# Tuning a minibinder against a Pseudomonas conjugal transfer protein

The target, a TrbM/KikA/MpfK family conjugal transfer protein from Pseudomonas, possibly a single domain of it: MKFNRVIAGAMLAGLFALPMPSWADDPCEVTLCMWGAFNGVRPSECSSSYKKYFSIIKKKRGKIRWDQTADAREQYLSKCPTAEKDPINKIQSKFGKALG

The starting minibinder, 92 residues long: SAERLLRLAAKIFLGLVPQALRRQSGRNREEAEQAVEEIEEILKEALKNGDAAAFRRMAKGFRKETSSDEMWAFLIKILRFLDRAARRRRRR

Folding the sequences together gives this model.
């Protein structure tokens, strides 16, 4: 009899949860979240947007190209057709060449 | 989705209000507090109902920026950002 299997129930508590990637793929949401962060407001719903923004990195030969990284981040935010240039410029002045 | 974006913008706007009020003094603070109460009512309604039209009313019904405070001007830019997003969805 396999009574040693009775304790296996605790392992089911870690049921796999699907990731929620749709939030991180919206340039308008990322721009809005980064604008909030520029002003010191960081709702928890923005966590995936921060990860998306800071994951945009341009490298050459293993070294981060910060000018190209900032340009790529700006281009991504600019994909939101309603984002204004002044808010994007402010975001980039603070975060465009940063890791977090 | 548009609804998620609008809810997030409302949360960010409401999170900025305490900072904006701390930068005000005297009569300007009292005016800002009254304007904030009106905006909070509209934002709470919009958050409850998920209604993009409430955000358009807020953007158009916000009668006066706090005239000298950069934080209030920045909050108005957030409202304009939201209004532009709503207008583009109605362009069809």
């Amino acid at each position: 009899m396999k009574f040693n299997r009775v304790i296996a129930g605790a392992m089911l508590a870690g049921l796999f949860a699907l990731p929620m990637p749709s939030w991180a793929d919206d340039p308008c949401e990322v721009t809005l979240c980064m604008w909030g962060a520029f002003n010191g407001v960081r709702p928890s719903e923005c966590s995936s947007s921060y990860k998306k923004y800071f994951s945009i990195i341009k490298k050459k030969r293993g070294k981060i190209r910060w000018d190209q990284t900032a340009d790529a981040r700006e281009q991504y935010l600019s994909k939101c057709p309603t984002a204004e240039k002044d808010p994007i410029n402010k975001i980039q002045s603070k975060f465009g060449k940063a890791l977090g | 989705s548009a609804e998620r974006l609008l809810r997030l913008a409302a949360k960010i706007f409401l999170g900025l209000v305490p900072q904006a009020l701390r930068r005000q003094s005297g009569r300007n603070r009292e005016e800002a507090e009254q304007a904030v109460e009106e905006i909070e009512e509209i934002l709470k309604e919009a958050l409850k109902n998920g209604d993009a039209a409430a955000f358009r009313r807020m953007a158009k019904g916000f009668r006066k920026e706090t005239s000298s405070d950069e934080m209030w001007a920045f909050l108005i830019k957030i409202l304009r950002f939201l209004d532009r997003a709503a207008r583009r969805r109605r362009r069809r």

The site combines helical target residues, including the acidic E29 and E45 and the hydrophobic L32 and W35, with loop residues such as V41, P43 and T82. From the binder's helix 1, R4 and K11 form salt bridges with target E29 and E45, while L5, L8, A9, I12 and L16 supply nonpolar contacts. From its helix 4, F74 meets target W35 and F81 meets target T82.

All structures and binding changes here are computed predictions, not experimental observations. Each mutant is made from, and compared with, the best design so far, called the parent sequence.

## 1. A85->L

Binding after A85->L is predicted to be about the same. The binder shifts on the target, but neither side chain at this helix 4 position makes a lasting contact, so the extra bulk apparently goes unused. The parent sequence stays.

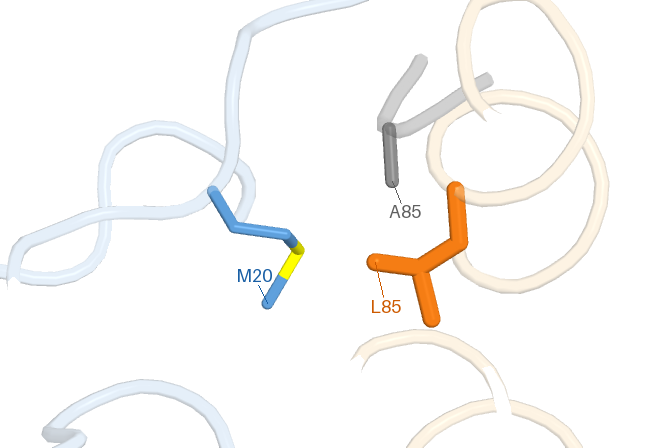
A85->L near target M20, with the old binder overlaid on the new pose; old side chains are gray, new ones orange and target residues blue. Dashes in these pictures mark polar contacts in a single prediction; the description keeps to bonds found in a majority of the models.

## 2. L16->H + F74->L

Relative to the parent sequence, L16->H + F74->L seems to disfavor complex formation in the model. Binder L16 lies against target N39 and V41, and binder F74 against target W35, but the mutant cannot be placed reliably. A more polar residue at 16 or the missing ring at 74 could be responsible. Both are dropped.

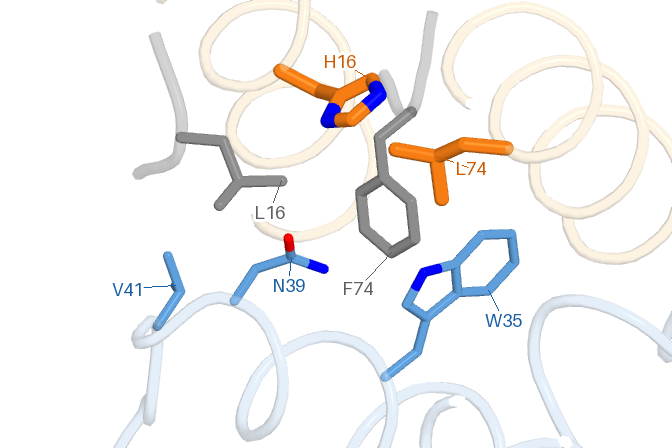
L16->H and F74->L overlaid on the parent's pose, with target W35, N39 and V41.

## 3. A35->I + K60->E

Here's the takeaway for A35->I + K60->E: predicted binding improves. These positions, in binder helices 2 and 3, have no stable target contact before or after. The pose moves: binder L8 trades target L32 and C46 for E45, and binder F74 reaches target T82. Any effect is probably indirect and cannot be assigned to either substitution. Both enter the parent sequence.

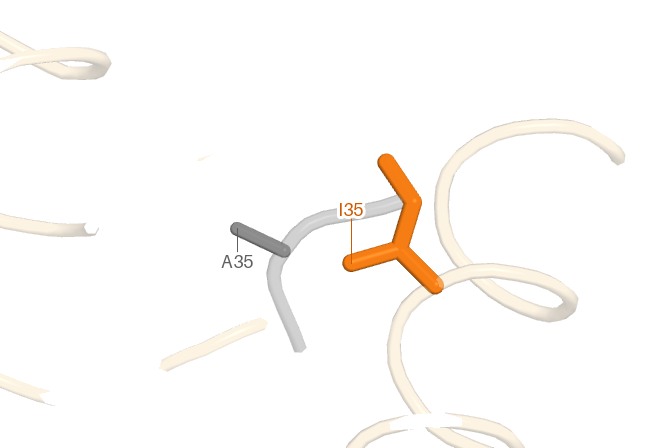
A35->I with the old binder overlaid on the new pose, and no target residue close enough to draw.

## 4. R63->A

As a result of R63->A, predicted affinity increases greatly. Neither side chain at this helix 3 position engages the target. In the shifted pose, binder L8 regains target C46 and binder E70 leaves target K90. Removing a long, charged side chain may change how the helices settle, but the contacts do not explain so large a gain. A63 is carried forward.

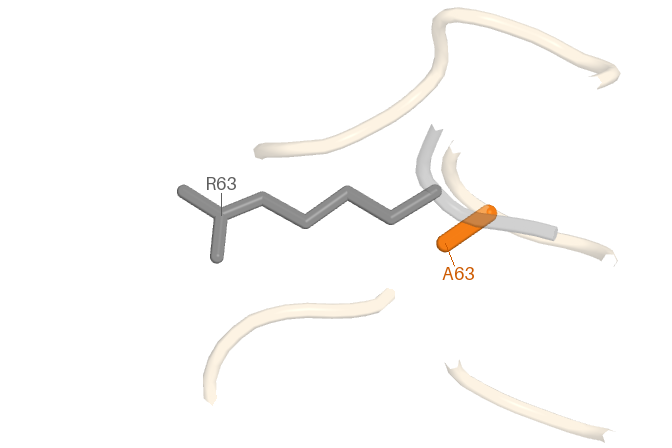
R63->A, with no target residue close enough to draw.

## 5. R4->N + L5->Y + L16->M + Q19->R

Binding after R4->N + L5->Y + L16->M + Q19->R is predicted to be much weaker, and no dependable pose emerges. In the parent, binder R4 pairs with target E29 and hydrogen-bonds to the backbone of target E45, while binder L5 rests on target C28 and E29. Neutral, shorter asparagine cannot form that salt bridge. This is a plausible cause, though the other substitutions may contribute. None is kept.

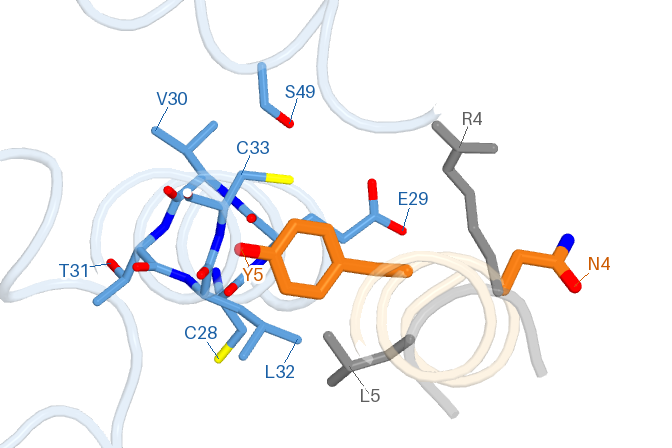
R4->N and L5->Y overlaid on the parent's pose, with target residues including C28, E29 and L32.

## 6. L8->V + A9->N + I12->L + K77->R

Relative to the parent sequence, L8->V + A9->N + I12->L + K77->R is predicted to strongly disfavor complex formation. Binder L8 nestles among target E29, L32, C33, E45 and C46. Binder A9 and I12 adjoin target L32, and binder K77 pairs with target E84.

The mutant has no reliable pose. Shortening one side chain, reshaping another and adding an amide may spoil the fit around target L32. The parent stays.

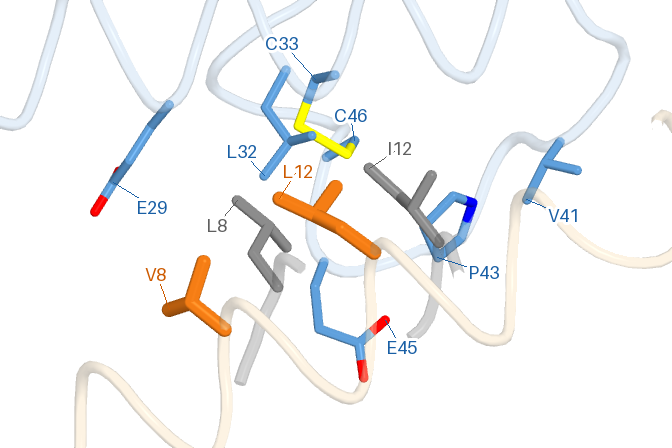
L8->V and I12->L overlaid on the parent's pose, with target residues including L32, C33, P43 and C46.

## 7. F74->H

Here's the takeaway for F74->H: modelled binding deteriorates. The parent's phenylalanine contacts target T31, L32, W35, T82, A83 and P87. Histidine hydrogen-bonds to the T82 backbone but loses W35 and P87, while binder L5 and L75 pick up target W23 and L32, respectively. The largely nonpolar pocket seems to suit a hydrophobic side chain better than a polar ring, even one that finds a hydrogen bond. F74 stays.

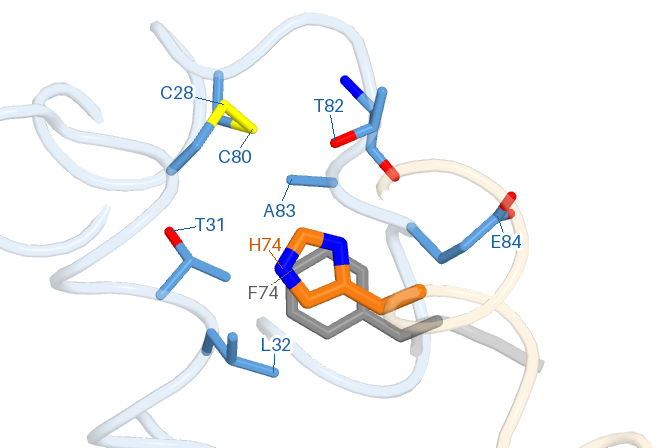
F74->H with target residues including T31, L32, T82 and A83.

## 8. R4->K + L8->F + K11->Q + F81->W

As a result of R4->K + L8->F + K11->Q + F81->W, computed affinity decreases sharply. Binder K4 keeps the salt bridge to target E29 but lacks arginine's hydrogen bond to the target E45 backbone. Neutral Q11 gives up the salt bridge to E45. Binder F8 loses target L32 and C46, suggesting that a rigid ring fits poorly, while binder W81 still meets target T82. Any of these losses could matter, and the set is discarded.

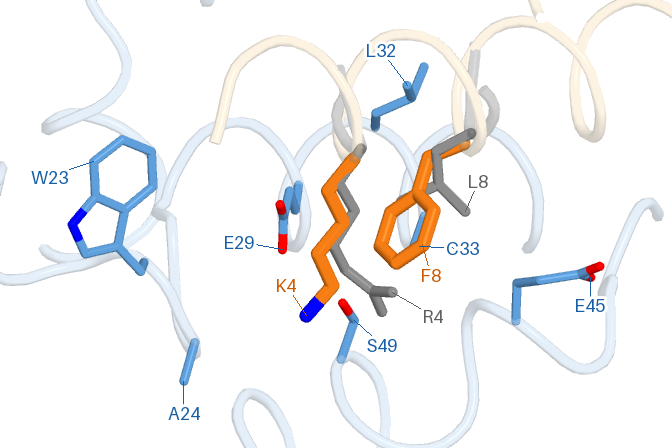
R4->K and L8->F with target residues including E29, L32, C33 and E45.

## 9. L8->N

Binding after L8->N is expected to be far weaker. Asparagine contacts and hydrogen-bonds to target E29 but abandons L32, C33, E45 and C46. As the pose shifts, binder R4 loses its bond to the target E45 backbone and binder F74 loses target T82. This lone substitution suggests that leucine's nonpolar bulk anchors the binder in a way a hydrogen bond cannot replace. L8 stays.

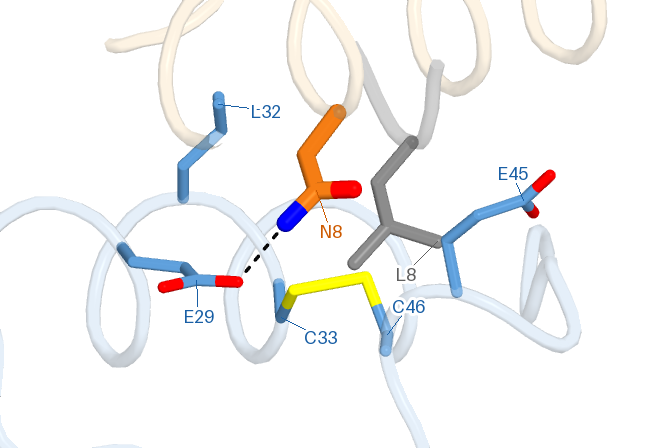
L8->N with target E29, L32, C33, E45 and C46.

## 10. A2->G + L5->F + L16->Y + I78->L

Relative to the parent sequence, A2->G + L5->F + L16->Y + I78->L seems to strongly disfavor the modelled complex. Binder position 2 loses a faint contact with target D25, F5 adds target L32, Y16 loses target V41, and L78 keeps target L32.

The pose shifts, pulling binder F74 off target L32 and breaking a hydrogen bond from the binder's M71 backbone to target W35. The larger rings may displace the binder, and glycine may loosen its helix. All are dropped.

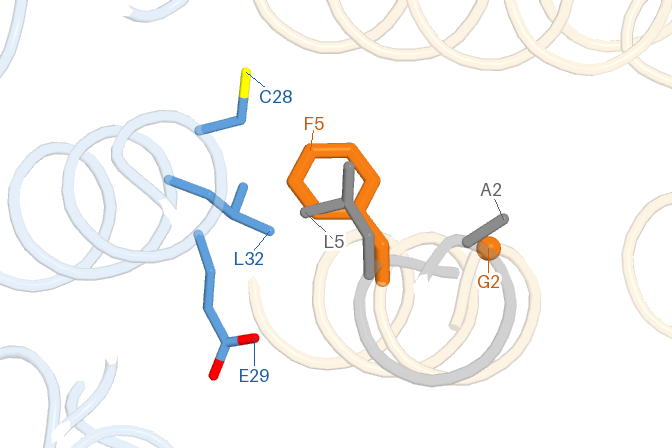
A2->G and L5->F with target C28, E29 and L32.

## 11. L8->I + K11->R + L16->V + F74->Y

Here's the takeaway for L8->I + K11->R + L16->V + F74->Y: predicted binding deteriorates badly. Binder I8 keeps leucine's partners, and R11 keeps the salt bridge to target E45. The shorter V16 only grazes target N39 and V41, Y74 loses target T82, and the binder's M71 backbone releases target W35. These modest changes do not fully explain the drop, so even conservative substitutions deserve caution. The parent stays.

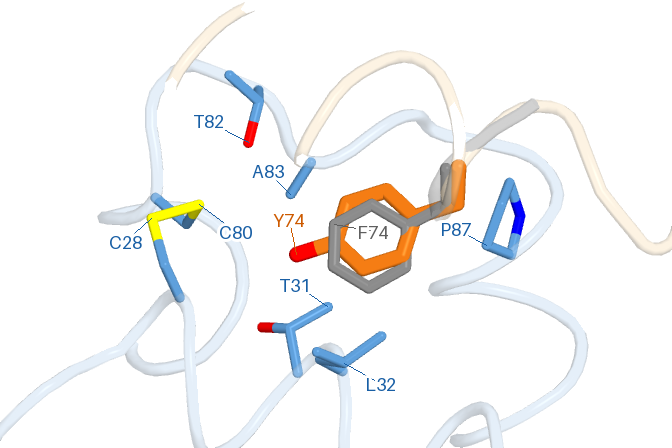
F74->Y with target residues including T31, L32, T82 and P87.

## 12. S1->N

As a result of S1->N, predicted affinity roughly holds. The binder's first residue exchanges a backbone hydrogen bond to target D25 for a glancing contact with target D26, and binder L75 gains target L32. A bond at a potentially mobile chain end probably contributes little. S1 is retained.

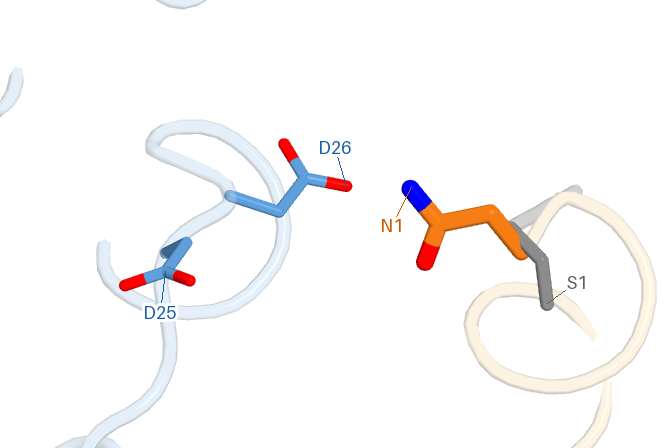
S1->N with target D25 and D26.

## 13. P18->K + Q19->I + F74->L + I78->M

Binding after P18->K + Q19->I + F74->L + I78->M is computed to be about the same. Binder position 18 stays clear of the target, and position 19 moves from brushing target N39 to resting on G40. Binder L74 retains only target L32 and P87, while M78 adds target C28 to its L32 contact. Binder R4 loses its bond to the target E45 backbone.

Gains may offset losses here, but a ring at 74 is evidently dispensable in this combination. The parent is unchanged.

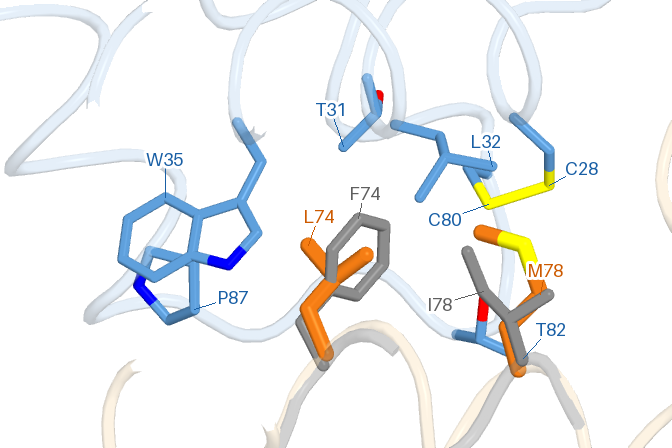
F74->L and I78->M with target residues including C28, L32, W35 and P87.

## 14. A9->K

Relative to the parent sequence, A9->K is predicted to strongly disfavor complex formation. The binder's alanine just reaches target L32, and with lysine no trustworthy pose is found. Placing a charge against this hydrophobic residue is the likely cost, since it would have to shed water without an obvious partner. A9 stays.

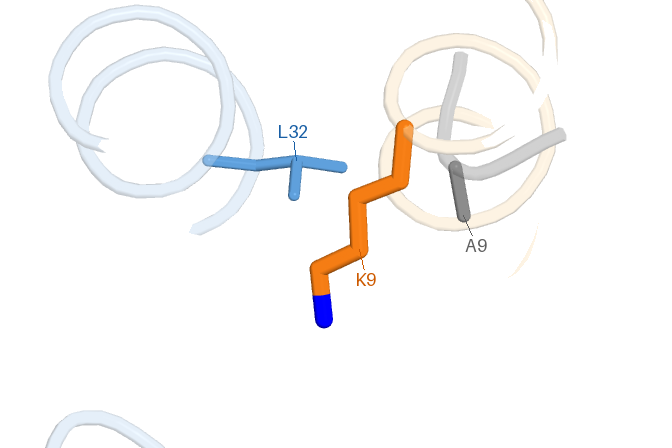
A9->K overlaid on the parent's pose, beside target L32.

## 15. A9->L + L16->M + K77->N + I78->M

Here's the takeaway for A9->L + L16->M + K77->N + I78->M: expected binding improves. Binder L9 sits firmly against target L32, which alanine only skims, and M78 spans target C28 and L32. Binder M16 keeps target N39 but loses V41. Binder N77 leaves target T82 and swaps the salt bridge with target E84 for a hydrogen bond.

Elsewhere, binder I12 gains target G36, and binder L75 meets target W35 as the M71 backbone releases it. Fuller nonpolar coverage around target L32 may explain the gain, though no substitution is tested alone. All four enter the parent sequence.

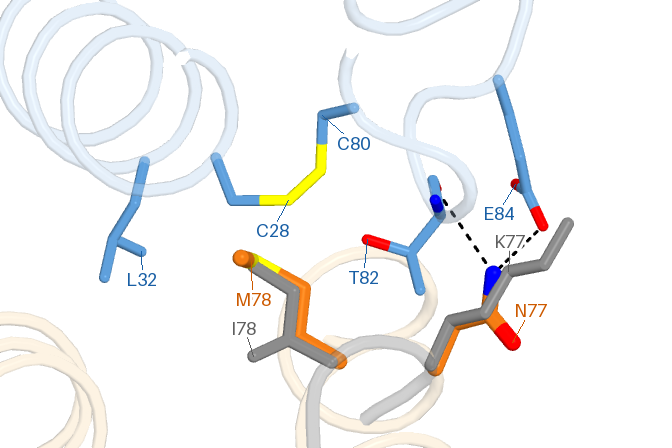
K77->N and I78->M with target C28, L32, C80, T82 and E84.

## 16. A85->V

As a result of A85->V, modelled affinity is essentially unchanged. Like alanine and leucine, valine finds no steady partner on the target, consistent with this position lying outside the interface. A85 stays.

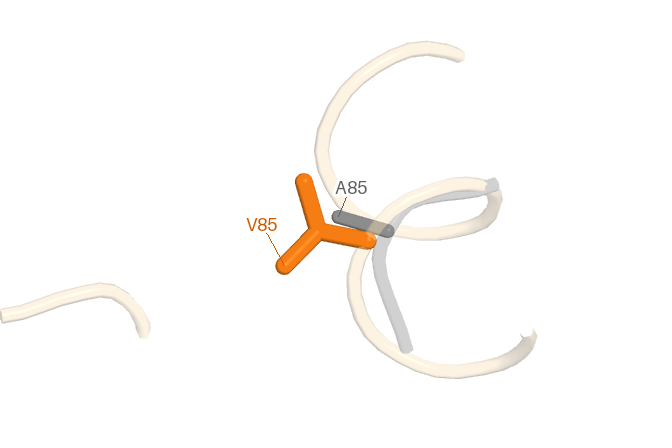
A85->V, with no target residue close enough to draw.

## 17. I12->V + F74->L

Binding after I12->V + F74->L is predicted to be much weaker, with no credible pose. In the parent, binder I12 lies across target L32, G36 and P43, and binder F74 fills the pocket on another side of L32. Shrinking both may leave too little hydrophobic contact. Leucine at 74 is tolerated in mutant 13, but alongside different substitutions, so valine cannot take sole blame. Neither is kept.

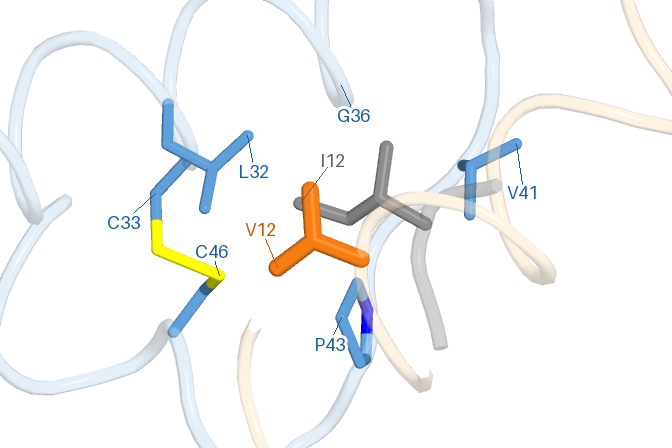
I12->V overlaid on the parent's pose, with target residues including L32, G36 and P43.

## What this target wants from a binder

The best design is mutant 15, carrying A9->L + L16->M + A35->I + K60->E + R63->A + K77->N + I78->M. It has a confidently modelled interface and is predicted to bind far better than the start.

Its sequence: SAERLLRLLAKIFLGMVPQALRRQSGRNREEAEQIVEEIEEILKEALKNGDAAAFRRMAEGFAKETSSDEMWAFLINMLRFLDRAARRRRRR

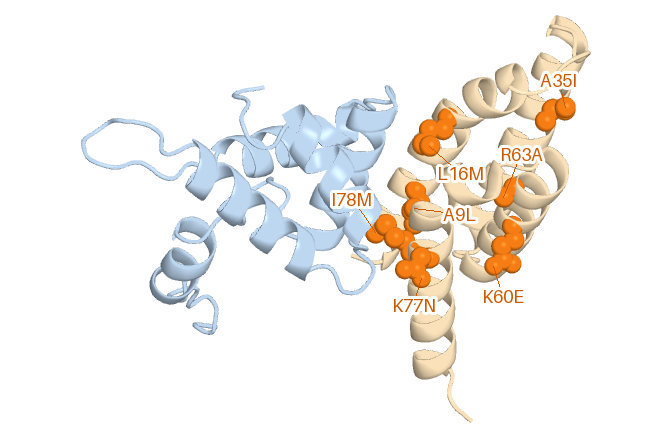
The final complex, with the target pale blue, the binder pale orange and side chains that differ from the start as orange spheres.

The predictions favor surrounding target L32 with hydrophobic side chains from binder helices 1 and 4: L8, L9, I12, F74 and M78. Leucine is the preferred anchor at 8, where every mutant with a replacement fares far worse, though only asparagine is tested alone. Phenylalanine at 74 reaches both target W35 and P87, with leucine tolerated in one combination.

Around this core, the best model keeps positive charges at binder positions 4 and 11 for target E29 and E45, while a neutral hydrogen bond from binder N77 to target E84 appears sufficient. Positions away from the interface also merit attention, as the large predicted gain from alanine at 63 shows.

Above all, the predictions argue against polar or charged side chains in the core, as with asparagine at 8, lysine at 9 and histidine at 74. A new hydrogen bond there does not appear to repay the hydrophobic contact it displaces.